The surface covered by this nanobody lies on a bacterial PTS EIIB type-4 domain-containing protein. It consists of a β-strand with neighboring helices and loops, and it mixes hydrophobic side chains with both positive and negative charges.

Target sequence: MSVVLARIDNRLIHGQVLEAWVPHTQADCIVVASDKVAGEPLRRAVMTASVPKNIKLVIGGLTELAELVRQGMFAGRRVLLLFETSADALQGHRLGLPFDRLNLGNMHAGAGKLRCSCTISLDDDDIVNLRRLEEEQGVKIVSQCIPADRERPWRKLVQTGA

Starting nanobody: QVQLQESGGGLVQAGDSLRLSCTTSGSTFSDYSFGWFRQAPGEEREFGASITDEGYTLYADSVKGRFTISRDNAKNTVYLQMNSLKAEDTAVYYCAAGRFFVSRILRAFAYWGQGTQVTVSS

Here is the predicted structure of the unmutated complex.
Amino acid sequence: MSVVLARIDNRLIHGQVLEAWVPHTQADCIVVASDKVAGEPLRRAVMTASVPKNIKLVIGGLTELAELVRQGMFAGRRVLLLFETSADALQGHRLGLPFDRLNLGNMHAGAGKLRCSCTISLDDDDIVNLRRLEEEQGVKIVSQCIPADRERPWRKLVQTGA
Amino acid sequence: QVQLQESGGGLVQAGDSLRLSCTTSGSTFSDYSFGWFRQAPGEEREFGASITDEGYTLYADSVKGRFTISRDNAKNTVYLQMNSLKAEDTAVYYCAAGRFFVSRILRAFAYWGQGTQVTVSS
């Protein structure tokens, strides 16, 4: 299993992911790791309809996905791993989802309108969760909305946001 | 659009084995993940086991090592082999189906069978 991108994006599967990140990373599998989304059949159906047939889509709960990773379900796959929230990313990593880098995409309302720059606003819980991922779990955290954007260390968002 | 029918339930003694079957009709079987859930009298329906479209399996801790879920795509059938049955396994067992997901969450499954009673006497 190769996690070619692990990303927090509150929109999960949308144009930035499908049209920019999937081609850039050569992902052949998208994994949506969310207990909430796993329990929402209509939302899963919409995501399924939006993903091209040549890309495998798996939507699952955090504990279940971590177990299936251990069973080798994703062996040989180039996986684009999506989380809706920083809390899901932290818990997923603690459960054994195998990523050492995390990309911050959309993390608040208001994805960009045109060529779709991300909107990132971090609340106190996000800052705690991202610090734990970085400091306790050794995950490198950057923001980069699309591949064409400059990669920025996440802590620059806290220092320069406002 | 997918119809599920369980069979193979019955009365057995503690320590016995029993195999449940779930047959499907309607849509394409091979695209579906399946689960077995159970409901004891006066309790909520709970997860037992699930199997993905590719054959990967998940089990509740209470049945792991005793129950085995399997699928036969040629027969459009999912099985639950239950070994070393205990009185606590007494419940109505439901087969469930859903697409493109991995979950032990009851709401994740869109299609459900009518259930088959399993009673384990001590």

All structures and effects on binding described here were inferred by computation, and none was measured. Residues are numbered sequentially along each chain, not by an antibody scheme.

In the starting model, CDR2 lay against target residues Glu64, Glu67, Leu68 and Gln71 through Met73, and reached the target's Lys56 and Arg77. CDR3 made backbone hydrogen bonds to target Ile59 and Gly61 and also met target Arg44, Thr48, Glu64 and Leu68. Each trial changed one binder residue in the reference, meaning the best design up to that point.

## Trial 1: Leu106Glu

Leu106Glu, in CDR3, was favored by the calculation and became part of the reference. Neither leucine nor glutamate kept a lasting contact with the target, so the contacts did not explain the gain. A charged side chain may simply have suited a position outside the interface better than a hydrophobic one.

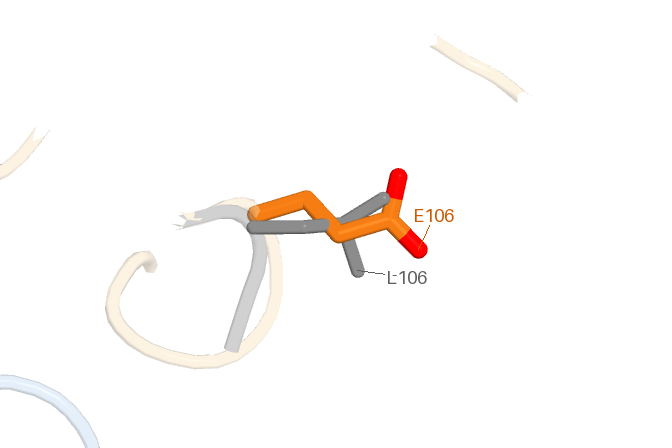
Leu106Glu is shown with the old side chain in gray and the new one in orange; target residues, blue in close-ups, are too distant to appear here. Dashes in these pictures mark polar contacts in a single prediction; the discussion ignores those that don't recur across predictions.

## Trial 2: Glu54Tyr

With Glu54Tyr in CDR2, predicted affinity was far lower, and the change was dropped. The glutamate had rested against target Lys56 and formed salt bridges with both that lysine and target Arg77. The variant could not be placed reliably on the target, leaving its contacts unknown. A neutral ring cannot form salt bridges, which probably accounted for part of the loss.

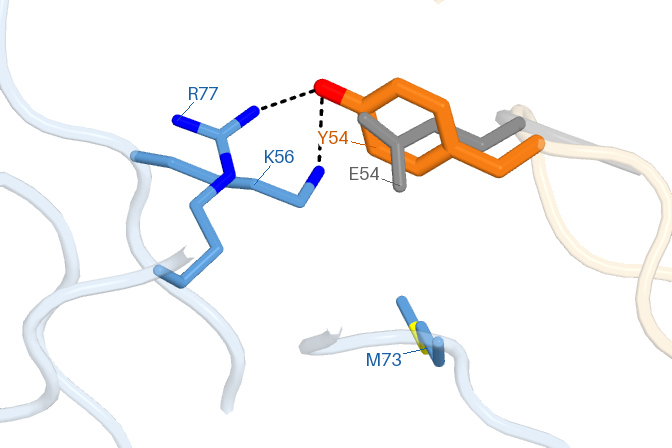
Glu54Tyr is shown with target Lys56, Met73 and Arg77.

## Trial 3: Glu54Arg

The calculation strongly disfavored Glu54Arg, so the reference kept its glutamate. Again, no dependable binding pose emerged. Arginine put a positive charge where an acid had paired with target Lys56 and Arg77, plausibly turning attraction into repulsion.

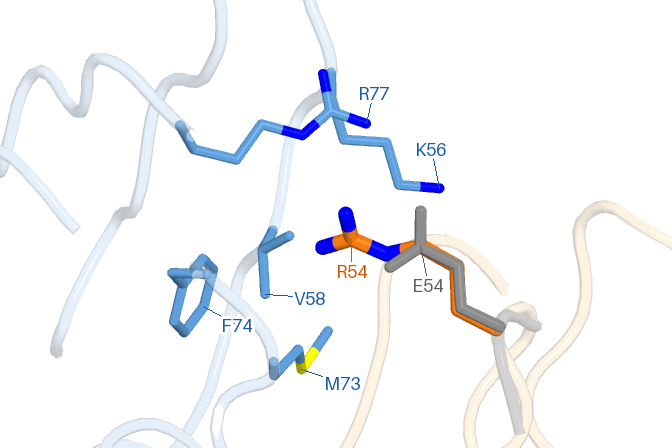
Glu54Arg appears among target Lys56, Val58, Met73, Phe74 and Arg77.

## Trial 4: Arg107Asn

Arg107Asn, in CDR3, left predicted affinity essentially unchanged and was not adopted. The arginine had only grazed target Gly39 and Pro41, and the asparagine did the same. At this edge of the interface, neither the length nor the charge of arginine appeared to contribute much.

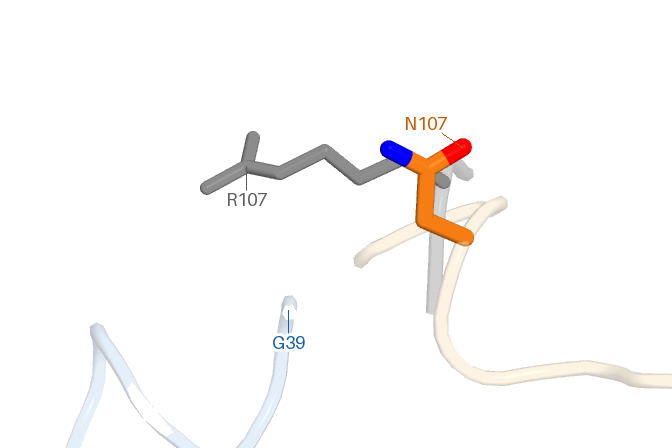
Arg107Asn is shown beside target Gly39.

## Trial 5: Phe101Val

Phe101Val, in CDR3, gave much higher predicted affinity and joined Leu106Glu in the reference. The phenylalanine had leaned on target Arg44, whereas valine touched both Arg44 and Ala38 of the target. Next door, binder Val102 gained a contact with target Val58. The smaller, β-branched side chain may have let the loop settle more closely along the target strand while keeping this position nonpolar.

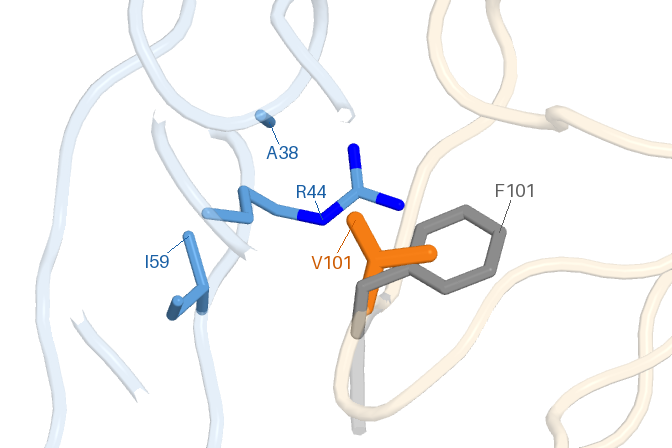
Phe101Val is drawn with target Ala38, Arg44 and Ile59.

## Trial 6: Arg104Ser

Predicted affinity was lower for Arg104Ser in CDR3, and arginine was retained. It had formed salt bridges with Glu64 and Glu67 on a target helix. Serine preserved the packing and backbone hydrogen bond to target Glu64 and added a hydrogen bond of its own to that residue, but both salt bridges were gone. A short, neutral hydroxyl was apparently an incomplete substitute for a positive charge at this acidic patch.

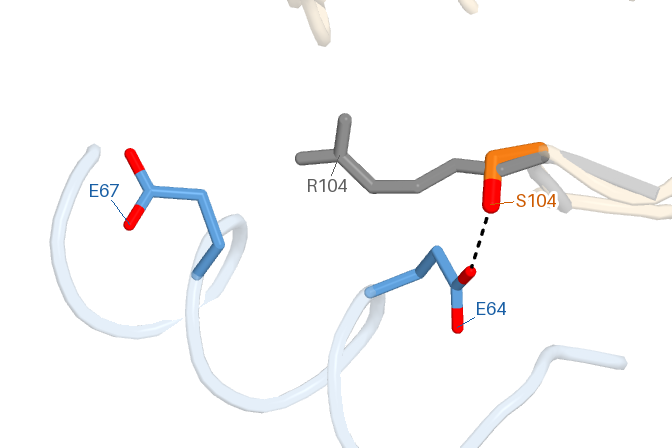
Arg104Ser is shown with target Glu64 and Glu67.

## Trial 7: Ala108Gln

Ala108Gln, in CDR3, was heavily disfavored by the calculation and was discarded. The alanine's backbone had been hydrogen-bonded to target Arg44. Glutamine lost that bond and lay against target Ala38 and Gly39 instead. The backbone bond from binder Val102 to target Gly61 also disappeared, as did the salt bridge from binder Arg104 to target Glu64. These scattered losses suggested that making room for the longer side chain had shifted the loop.

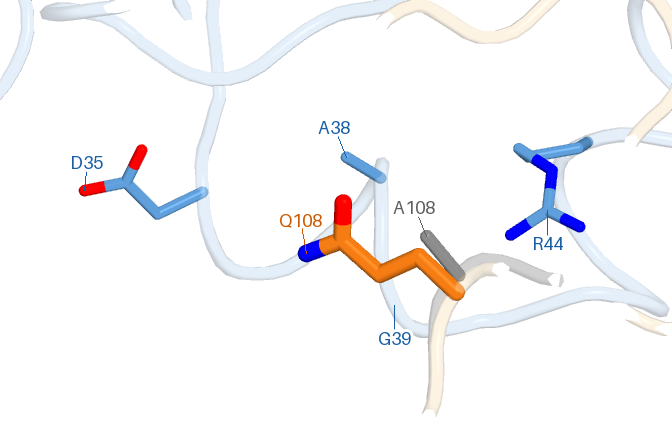
Ala108Gln appears with target Asp35, Ala38, Gly39 and Arg44.

## Trial 8: Val101Arg

Val101Arg sharply lowered predicted affinity, and the reference stood. Valine had fitted against target Ala38 and Arg44, but the arginine variant yielded no trustworthy pose from which to read contacts. A long, positive side chain was likely both too bulky for this site and poorly matched to the charge of target Arg44.

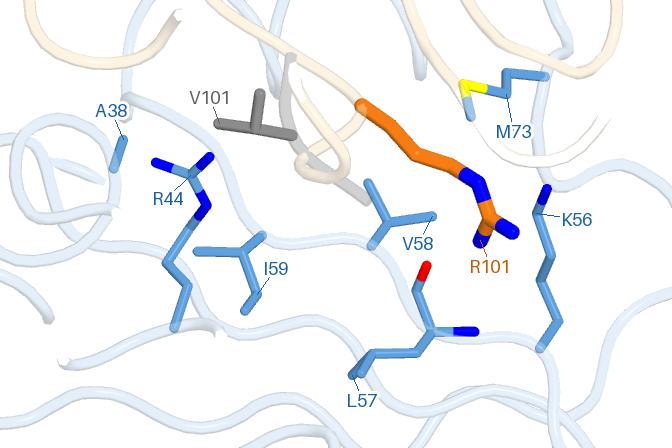
The Val101Arg variant is laid onto the earlier design's pose, with target residues including Ala38, Arg44, Leu57 and Ile59.

## Trial 9: Phe109Tyr

The calculation favored Phe109Tyr in CDR3, which was carried forward to make Leu106Glu + Phe101Val + Phe109Tyr the reference. Neither aromatic ring touched the target consistently, and binder Arg104 actually lost its salt bridge to target Glu64. The contacts therefore offered no reason for the improvement. An effect of the added hydroxyl on the loop's own shape or solvation was possible but unproven.

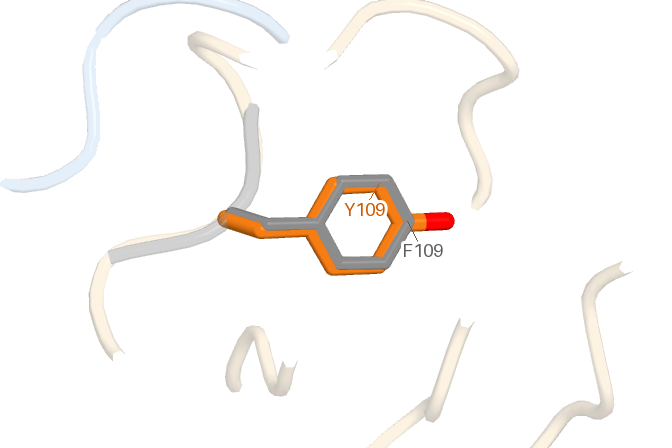
Phe109Tyr is shown with no target residue near enough to draw.

## Trial 10: Val102Thr

For Val102Thr in CDR3, predicted affinity was far lower, and valine stayed. Threonine kept the backbone hydrogen bonds to target Ile59 and Gly61 and the packing against target Leu65 and Leu68, but lost valine's contact with target Val58. Binder Phe100 also came away from target Leu57, and a restored salt bridge between binder Arg104 and target Glu64 did not compensate. Threonine has nearly the shape of valine, so the likely cost was placing a hydroxyl among hydrophobic side chains that could not hydrogen-bond to it.

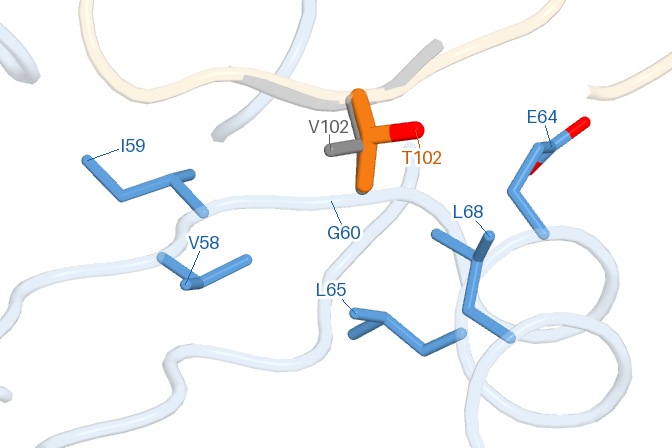
Val102Thr is drawn among target Val58, Ile59, Gly60, Glu64, Leu65 and Leu68.

## Trial 11: Thr52Ser

The calculation was roughly indifferent to Thr52Ser in CDR2, and the reference kept threonine. Lacking threonine's methyl group, serine only brushed target Met73, where there had been closer packing. The backbone bond between binder Val102 and target Gly61 was lost as well. Evidently, not every contact missing from a model carried a noticeable predicted cost.

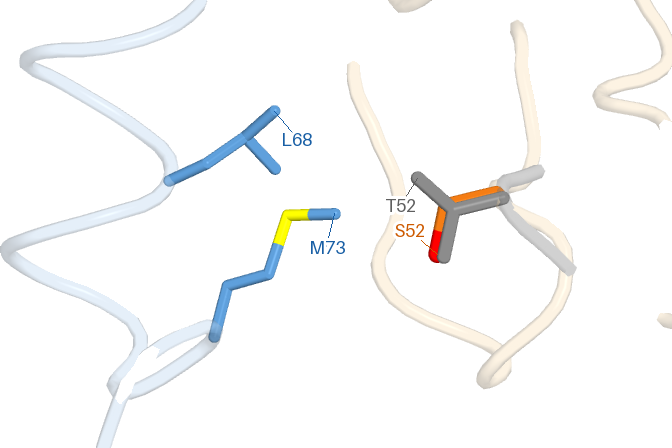
Thr52Ser is shown with target Leu68 and Met73.

## Trial 12: Thr57Ile

Thr57Ile, also in CDR2, made little difference to predicted affinity and was left out. Both residues hydrogen-bonded to target Gln71 through their backbone. That contact did not involve the binder's side chain, which probably explained why polar and hydrophobic residues served about equally well.

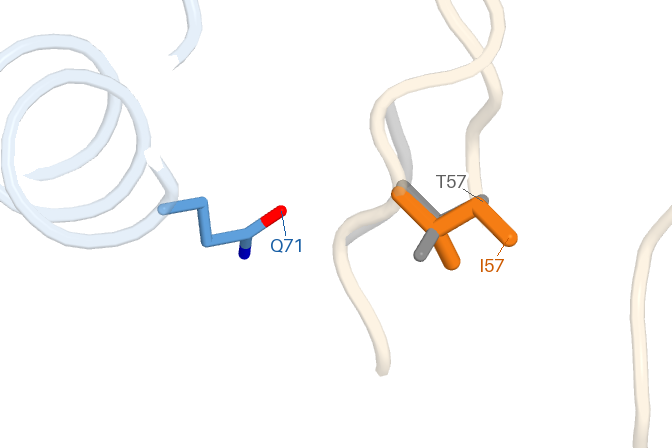
Thr57Ile appears next to target Gln71.

## Trial 13: Ala110Lys

Predicted affinity held about level with Ala110Lys in CDR3, so the reference was unaltered. Alanine had sat against target Pro41, while lysine found no regular partner on the target. The flexible side chain may have turned toward solvent, and the proline contact seemed dispensable.

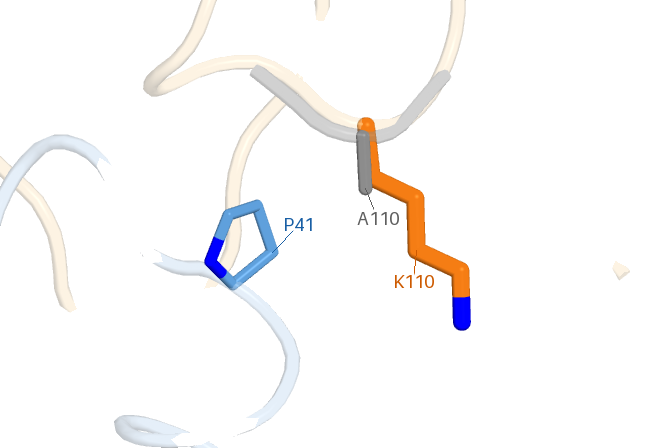
Ala110Lys is shown with target Pro41.

## Trial 14: Glu54Lys

Glu54Lys, in CDR2, was disfavored by the calculation and set aside. The salt bridges to target Lys56 and Arg77 vanished, leaving only a glancing contact with the former. As with tyrosine and arginine, the result pointed to a need for negative charge here. The penalty was smaller than for those two changes, a difference the contacts did not explain.

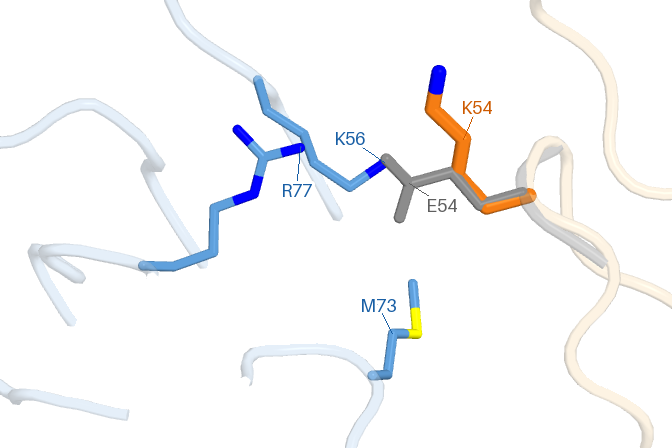
Glu54Lys is drawn with target Lys56, Met73 and Arg77.

## Trial 15: Val101Thr

Val101Thr, in CDR3, lowered predicted affinity and was not kept. Valine's packing against target Ala38 and Arg44 gave way to faint contacts with target Arg44 and Ile59, although binder Arg104 regained its salt bridge to target Glu64. Taken with the phenylalanine and arginine results, this suggested that small size was not enough and that the site also preferred a nonpolar side chain.

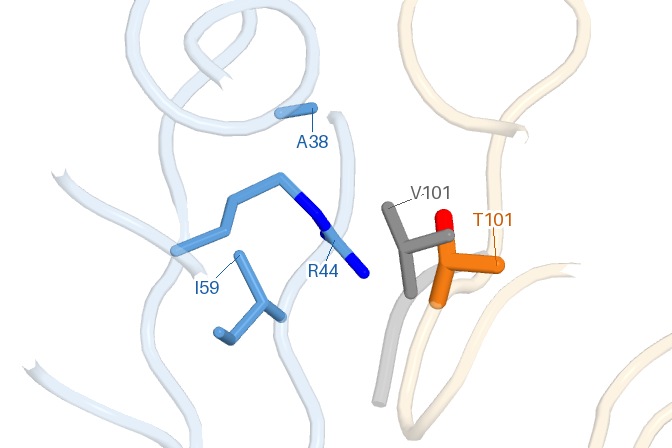
Val101Thr appears with target Ala38, Arg44 and Ile59.

## The final design

The best design was Leu106Glu + Phe101Val + Phe109Tyr. Its predicted affinity was far higher than that of the starting nanobody, and its interface was modelled with confidence.

Final sequence: QVQLQESGGGLVQAGDSLRLSCTTSGSTFSDYSFGWFRQAPGEEREFGASITDEGYTLYADSVKGRFTISRDNAKNTVYLQMNSLKAEDTAVYYCAAGRFVVSRIERAYAYWGQGTQVTVSS

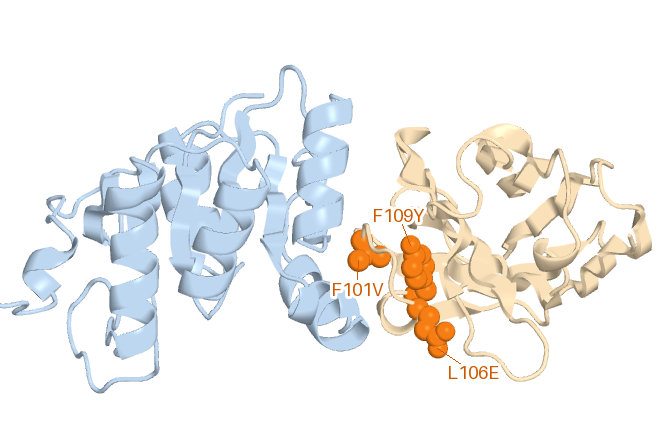
The whole final complex is shown with the target in pale blue, the binder in pale orange and the side chains that differ from the start as orange spheres.

## What this target wants from a binder

The predictions favored a CDR3 that paired with the target strand, through backbone hydrogen bonds from binder Phe100 to target Ile59 and from binder Val102 to target Ile59 and Gly61. Compact, nonpolar side chains did best at binder positions 101 and 102, the first against target Ala38 and Arg44, the second against target Val58, Leu65 and Leu68. Alanine was preferred to glutamine at binder position 108, where the backbone bonded to target Arg44.

Around this core, the calculation favored complementary charges: binder Glu54 facing target Lys56 and Arg77, and binder Arg104 facing target Glu64 and Glu67. The salt bridge to target Glu64 came and went without tracking the outcome, and the final design kept only the one to target Glu67. Binder Tyr56 and Leu58 added packing but, like Phe100, were never varied. Binder Glu106 and Tyr109 were favored without lasting target contacts, while binder positions 52, 57, 107 and 110 each tolerated the one change tried.

On the binder, the predictions argued against removing the charge at 54 or 104, adding bulk at 101 or 108, and introducing polarity at 101 or 102, even with a side chain of nearly the same shape.